# Designing a nanobody against a phosphohistidine phosphatase

A surface that mixes oily and polar side chains poses an awkward chemical problem. Covering the oily ones is usually rewarding, but covering the polar ones strips away water whose hydrogen bonds then need replacing. Our site, on a phosphohistidine phosphatase from Planctomycetota, is such a mixture, spread over helices, a strand and loops. The binder is a 114-residue nanobody. Every structure and binding outcome here comes from computation, and none from experiment.

The target sequence: MDQEGHSSMSKQLLILRHAKSDHGDRTLSDHDRPLNARGREAAGTMGQFMKKQGLEPDLALCSSAVRTTETLSLLAQAGGMHPKTEFQDLLYLASATAMLELISTRAQREEQVLLVGHNPGSEDLLHVLGLGMHEMPTCTLAQVELEIDDWVLATGSVQARLLNLWLVKSLPEI

The starting nanobody: QVQLQESGGGLVQAGGSLRLSCAASGSISSILAAGWYRQAPGKQREFVAISIFGTTSYAGSVKGRFTISRDNAKNTVYLQMNSLEPEDTAVYYCNVITIDGTYWGQGTQVTVSA

The predicted pose of the binder on its target:
Amino acid sequence: MDQEGHSSMSKQLLILRHAKSDHGDRTLSDHDRPLNARGREAAGTMGQFMKKQGLEPDLALCSSAVRTTETLSLLAQAGGMHPKTEFQDLLYLASATAMLELISTRAQREEQVLLVGHNPGSEDLLHVLGLGMHEMPTCTLAQVELEIDDWVLATGSVQARLLNLWLVKSLPEI
Amino acid sequence: QVQLQESGGGLVQAGGSLRLSCAASGSISSILAAGWYRQAPGKQREFVAISIFGTTSYAGSVKGRFTISRDNAKNTVYLQMNSLEPEDTAVYYCNVITIDGTYWGQGTQVTVSA
């Protein structure tokens, strides 16, 4: 395997915690809470940032909650992205283990997979992958490299590196 | 400023079909995603189907039986429901996400009798 554009033993996992939600409408269940205005702006900002970084996921796996769906929709619009997208009730408030299992069964030939989910599962996923304990405020994007050549291997003992952790409020100027 | 009007619900026998419609009106900016959710009595609202980025996604329980589609010229989202079972009985809600916000319809009752 040469180094020119070929990391035959690696895949990239992008982990995004949904943007800030609105708690003002008490008639809504947690599942149905939308983003607030600052959250919508943050999702757009992160999408533009991802475009500037050249981060264009091949597949998005998204929790079916309104706030995760809205985060993905606004981020993709702002970044000009059109990933293949799957929405999963199983990702709603999912554990790190559930996230990895879903990734291993749903991702196939994609090189870069975006997971849009919730805490503590998003933070726990970094810990489970051996990357340490990191806080992920709303709309935080983690870029993880997994030393695997097939997503079915994403469960269990995998070698991973945290390439970047971007908090939306601390992004480099774009 | 988006108003959603659902229609097409009703009573149907098991094995039957219904087509739900959701018409969006008002100050309609870019529609980023449109979908259907449902809520049975005593249960949480659950995902059914969504259309986003020119693709579709379905809950496992309805895949192969339900089809979501959009008519962008009419700002309308459809849910074709085939091979209905009593477990599909629920209030079905349309959801639309625009650049400006997220909107829900009032819901339409679907009742599938044995």

Residues are numbered sequentially along each chain, without an antibody numbering scheme. Each candidate is built from, and compared with, the best design so far, which we call the baseline.

1. Is binding tighter or looser after L32F? Looser, by prediction. The binder's Leu32, in CDR1, rests against Ser73, Leu74 and Gln77 on a target helix. Phenylalanine keeps the latter two but leaves Ser73. Despite some new contacts elsewhere, the binder's Ile52 loses the target's Thr85 and Phe87, and its Tyr37 loses a hydrogen bond to the target's Ser64 backbone. The rigid ring may be shifting how the nanobody sits, and Leu32 stays.

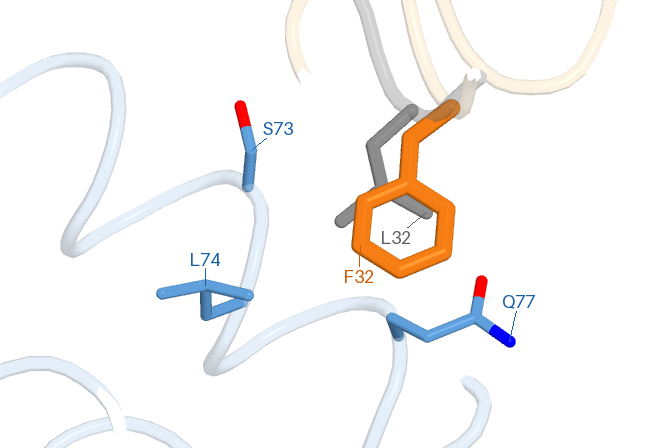
L32F beside the target's Ser73, Leu74 and Gln77, with the old side chain gray, the new one orange and target residues blue. The close-ups each come from a single predicted structure, whose polar contacts are dashed; the text counts only contacts that most of the models share.

2. Should we worry about what A33L/I52F does to binding? No, the pair is predicted to strengthen it. In CDR1, Ala33 only grazes the target's Ser73, whereas leucine reaches the target's Phe87. In CDR2, Phe52 keeps isoleucine's contacts with the target's Ser73, Thr85 and Phe87 and adds Leu72, though the binder's Phe53 lets go of Leu72 and Pro83. Larger hydrophobic side chains plausibly fill the space between helix and strand better. We cannot divide the credit between the swaps, and both enter the baseline.

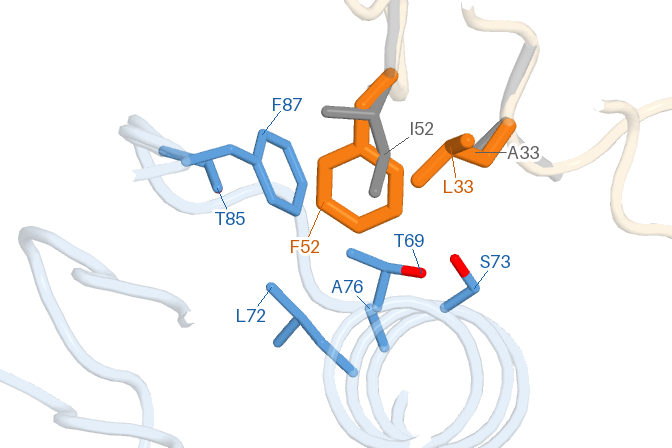
A33L and I52F with the target's Thr69, Leu72, Ser73, Ala76, Thr85 and Phe87.

3. Is this updated binder improved by L32F? It appears not, as predicted binding becomes much worse. Leucine here touches the target's Ser73 and Gln77, and phenylalanine adds Leu74, while the binder's framework Trp104 loses contact with the target's Asp32. Those changes hardly explain so large a drop. Still, the ring has now fared worse in both settings, which suggests that its shape is a poor match for this part of the helix. We keep leucine.

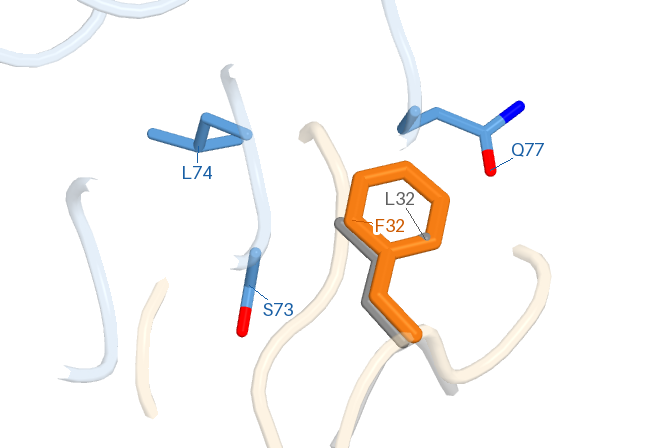
L32F with the target's Ser73, Leu74 and Gln77.

4. Does the L33I candidate retain less affinity than the baseline? Yes, it is expected to retain less. The binder's Leu33 leans on the target's Phe87, and isoleucine keeps that contact while adding Thr69 and Ser73, so the contacts alone do not account for the loss. The two side chains are isomers, but isoleucine branches closer to the backbone and may fit less comfortably. Leu33 remains.

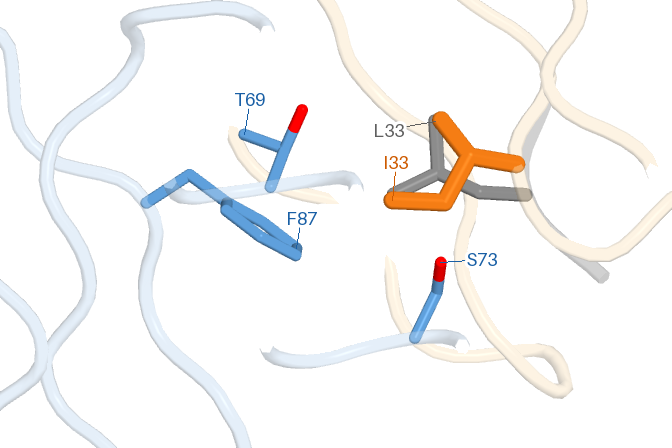
L33I with the target's Thr69, Ser73 and Phe87.

5. Is the effect of L33W on affinity positive, negative or null? Strongly negative in the prediction. Where the binder's leucine meets the target's Phe87, tryptophan yields no trustworthy bound arrangement, so we cannot say what it would touch. A reasonable guess is that its double ring is too large for a space that suits leucine. The baseline is unchanged.

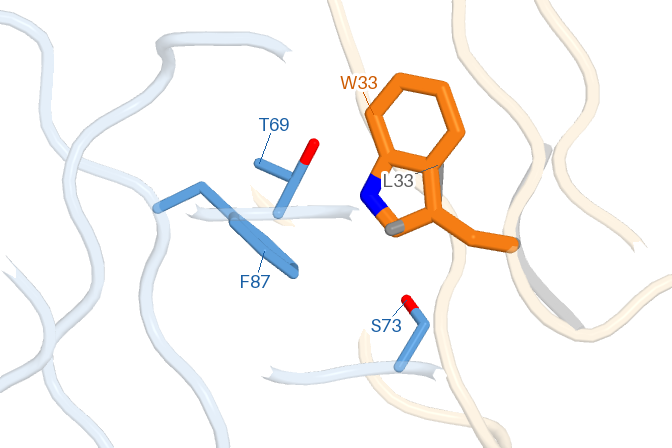
L33W with the target's Thr69, Ser73 and Phe87.

6. Where does I97Q rank against the baseline for binding? Above it, according to the model. Ile97, in CDR3, lies against the target's Thr69 and Glu70 but has no polar group on its side chain to offer them. Glutamine stays against Glu70 and hydrogen-bonds to Thr69, Ser73 and the Glu70 backbone. Its amide can both donate and accept hydrogen bonds, which probably repays this polar stretch of helix for lost water. The binder's Trp104 also gains a hydrogen bond to the target's Asp32 backbone. Gln97 joins the baseline.

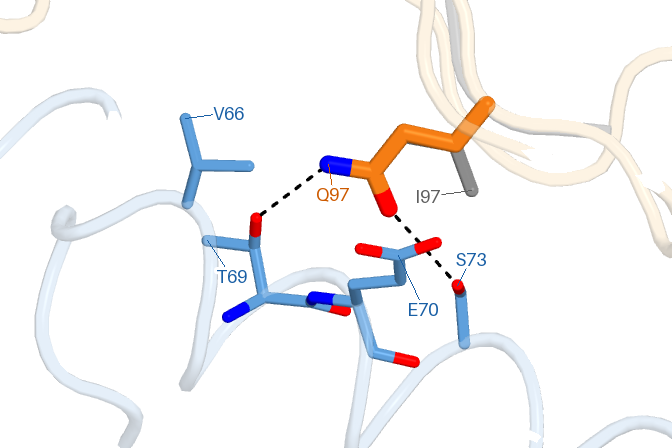
I97Q with the target's Val66, Thr69, Glu70 and Ser73.

7. Does F53L make binding tighter or looser? Neither, really, in the prediction. Phe53, in CDR2, touches the target's Ala76, Gln77 and His82, and leucine keeps only His82. A like-charge encounter between the binder's Lys63 and the target's Arg106 also disappears. The ring's extra reach seems to be worth little, but with no gain from the swap, Phe53 stays.

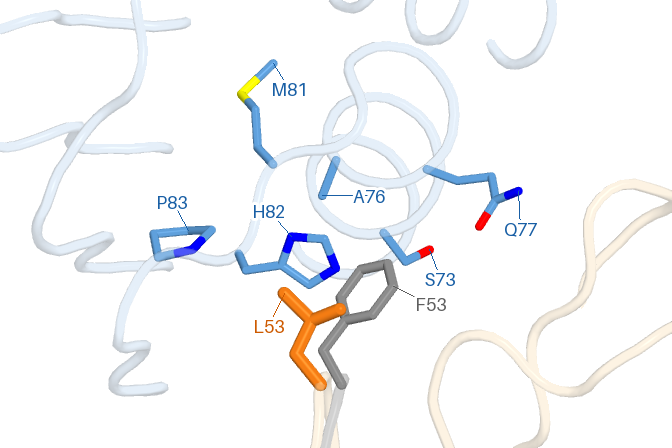
F53L with the target's Ser73, Ala76, Gln77, Met81, His82 and Pro83.

8. Is G101Q a cause for concern? No, it seems to leave predicted binding alone. Gly101, in CDR3, only brushes the target's Arg40 and Glu70, and glutamine does no more. The backbones of the binder's Thr98 and Asp100 gain hydrogen bonds to Arg40, without a clear benefit. Such bonds may be worth little where water can easily take their place. We keep glycine.

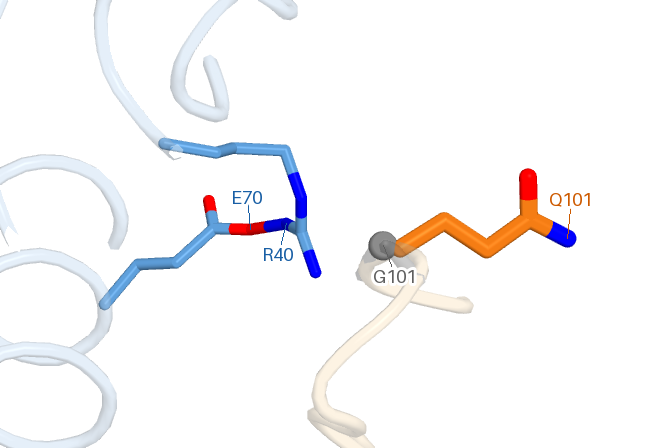
G101Q with the target's Arg40 and Glu70.

9. Does T102A improve the binder? It appears so, with stronger binding predicted. Thr102, in CDR3, touches the target's Pro34 and Val66 and hydrogen-bonds to Glu70. Alanine gives up Pro34 and Val66, nestles against Glu70 and bonds to it through the binder's backbone. The binder's Asp100 gains a backbone hydrogen bond to the target's Arg40, and the Lys63 encounter with the target's Arg106 vanishes, but both changes have appeared before without a gain. More likely, the smaller side chain lets the loop settle against the helix. Ala102 is carried forward.

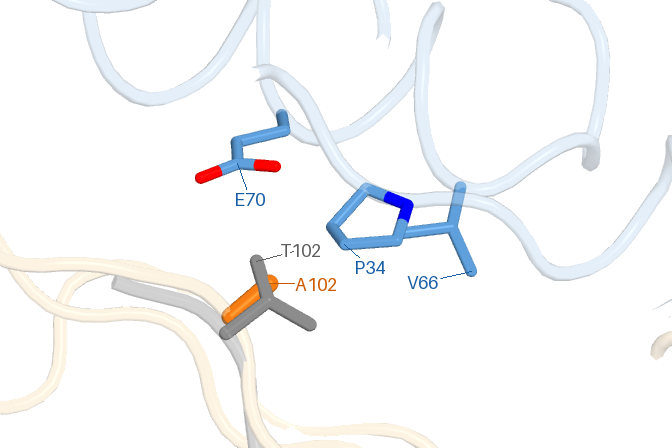
T102A with the target's Pro34, Val66 and Glu70.

10. Does the I50W/T55L candidate hold less affinity than the baseline? Yes, far less is predicted. Both swaps are in CDR2. Trp50 touches the target's Phe87, as isoleucine does, while Leu55 skims the target's Pro83 and loses threonine's faint contact with Thr85. The binder's Leu32 gains the target's Leu74, but its Leu33 loses Thr69, and its framework Phe47 loses Ser64 and Asp89. Added bulk may be prying the surfaces apart, though we cannot assign that to either swap. Neither is kept.

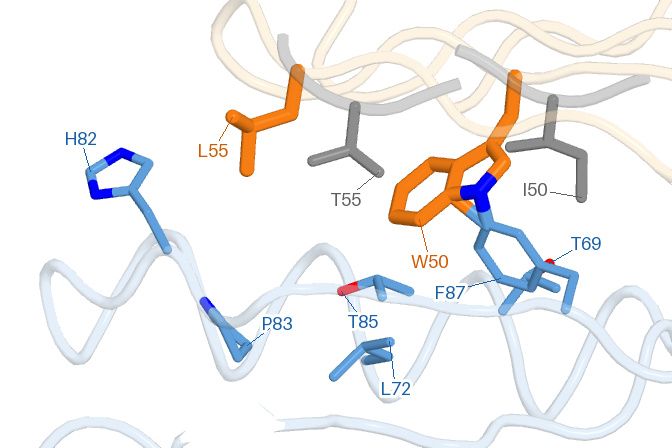
I50W and T55L with the target's Thr69, Leu72, His82, Pro83, Thr85 and Phe87.

11. Is the effect of F53H/A102R positive, negative or null? Negative, with a large fall in computed affinity. His53 only grazes the target's Ala76, Met81 and His82, where phenylalanine sits firmly against Ala76, Gln77 and His82. Arg102 abandons the target's Glu70, despite their opposite charges, and hydrogen-bonds to Thr69 and the Val66 backbone. Meanwhile the binder's Gln97 loses its hydrogen bonds to the helix. Arginine may be displacing it, but the histidine could contribute to the fall too. Both swaps are dropped.

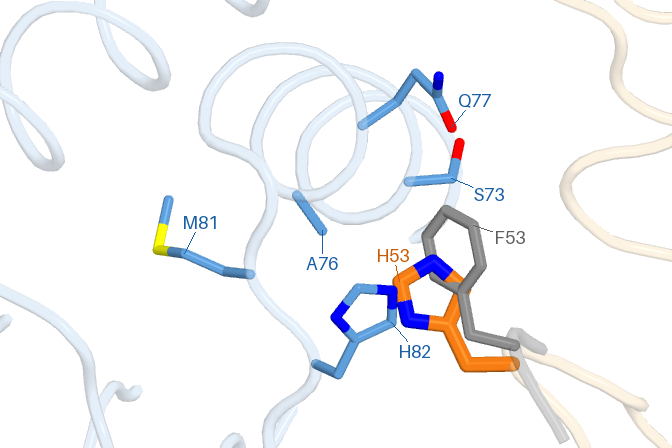
F53H with the target's Ser73, Ala76, Gln77, Met81 and His82.

12. How does F52N rank against the baseline? Far below it in predicted binding. The binder's Phe52 spans the target's Leu72, Ser73, Ala76, Thr85 and Phe87, and asparagine reaches only Phe87. Other contacts slip too, including the binder's Phe47 with the target's Asp89. A short polar side chain probably leaves this largely hydrophobic space unfilled. This single swap supports the value of Phe52, which stays, though it does not tell us how much the ring adds over isoleucine.

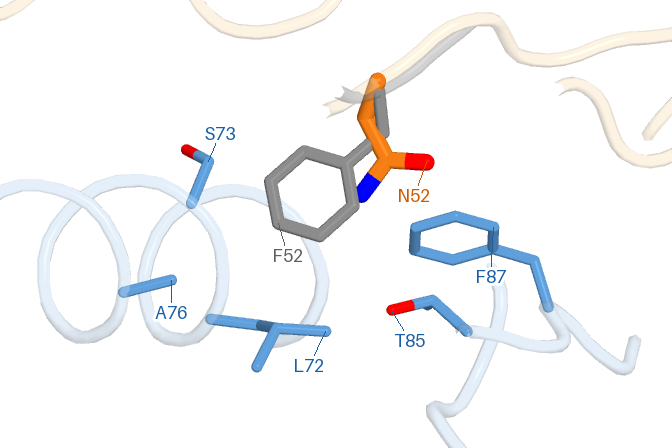
F52N with the target's Leu72, Ser73, Ala76, Thr85 and Phe87.

13. With Ala102 in place, is binding tighter or looser after F53L? Neither, the model says. The binder's leucine gives up the target's Ala76 and Gln77, keeps His82 and this time picks up Pro83. Either hydrophobic side chain seems adequate beside this target loop, and the baseline keeps Phe53.

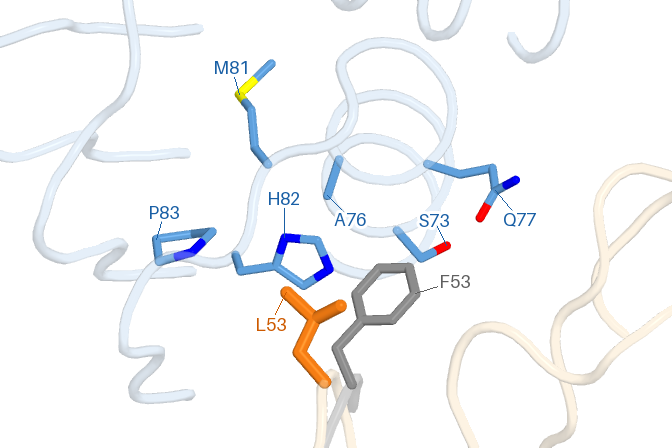
F53L with the target's Ser73, Ala76, Gln77, Met81, His82 and Pro83.

14. Need we worry about D100Q? No, binding is expected to stay about the same. Asp100, in CDR3, hydrogen-bonds to the target's Arg40 through its own backbone, and glutamine does likewise. Neither side chain makes a contact, which probably explains why removing the negative charge matters so little. Asp100 is retained.

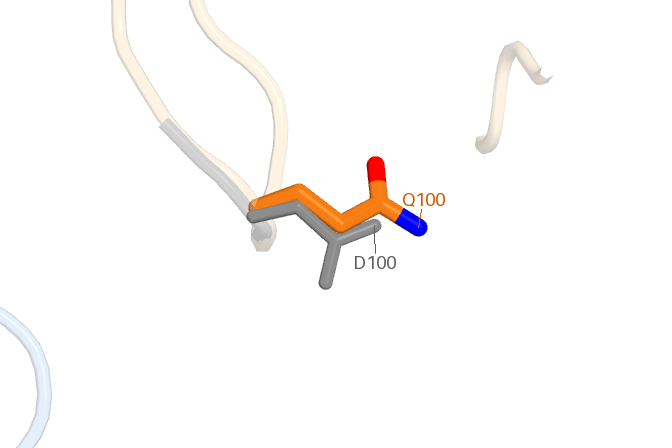
D100Q, with no target residue close enough to be drawn.

15. Is the binder improved by A102W? It appears not, as modelled binding worsens sharply. Tryptophan touches the target's Val66 and Glu70 but loses alanine's backbone hydrogen bond to Glu70. The binder's Trp104 also loses its contact with the target's Leu28 and its hydrogen bond to the Asp32 backbone. Together with the threonine and arginine candidates, this suggests there is little room here for a side chain. Ala102 stays.

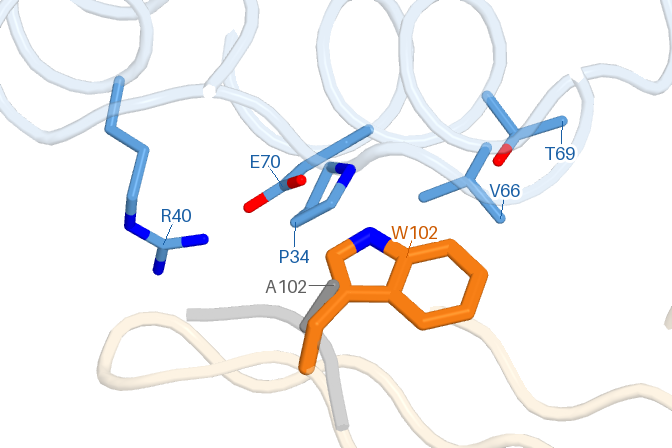
A102W with the target's Pro34, Arg40, Val66, Thr69 and Glu70.

The best design overall is candidate 9, which carries A33L/I52F/I97Q/T102A. It is predicted to bind far better than the starting nanobody, and its interface is modelled with confidence.

Its sequence: QVQLQESGGGLVQAGGSLRLSCAASGSISSILLAGWYRQAPGKQREFVAISFFGTTSYAGSVKGRFTISRDNAKNTVYLQMNSLEPEDTAVYYCNVQTIDGAYWGQGTQVTVSA

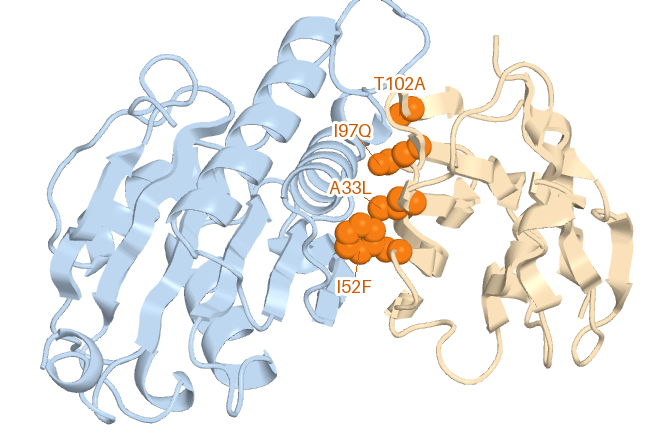
The whole final complex, with the target pale blue, the binder pale orange and the side chains that differ from the start as orange spheres.

What does this target want from a binder? Around its Leu72 and Phe87, the predictions favor well-fitted hydrophobic side chains: phenylalanine at binder position 52 and leucine at 33. Along its Thr69, Glu70 and Ser73, they favor a hydrogen-bonding glutamine at binder position 97 and a small alanine at 102, whose backbone meets Glu70. The binder's framework supplies further contacts through Tyr37, Phe47, Trp104 and a salt bridge from Arg45 to the target's Asp32, although no swap tests these.

The predictions tolerate leucine at binder position 53 and glutamine at 100 or 101. They disfavor phenylalanine at 32, isoleucine or tryptophan at 33, asparagine at 52 and tryptophan at 102, as well as the pairs I50W/T55L and F53H/A102R. Above all, they favor side chains that match the local shape and polarity, even when another choice would touch more of the target.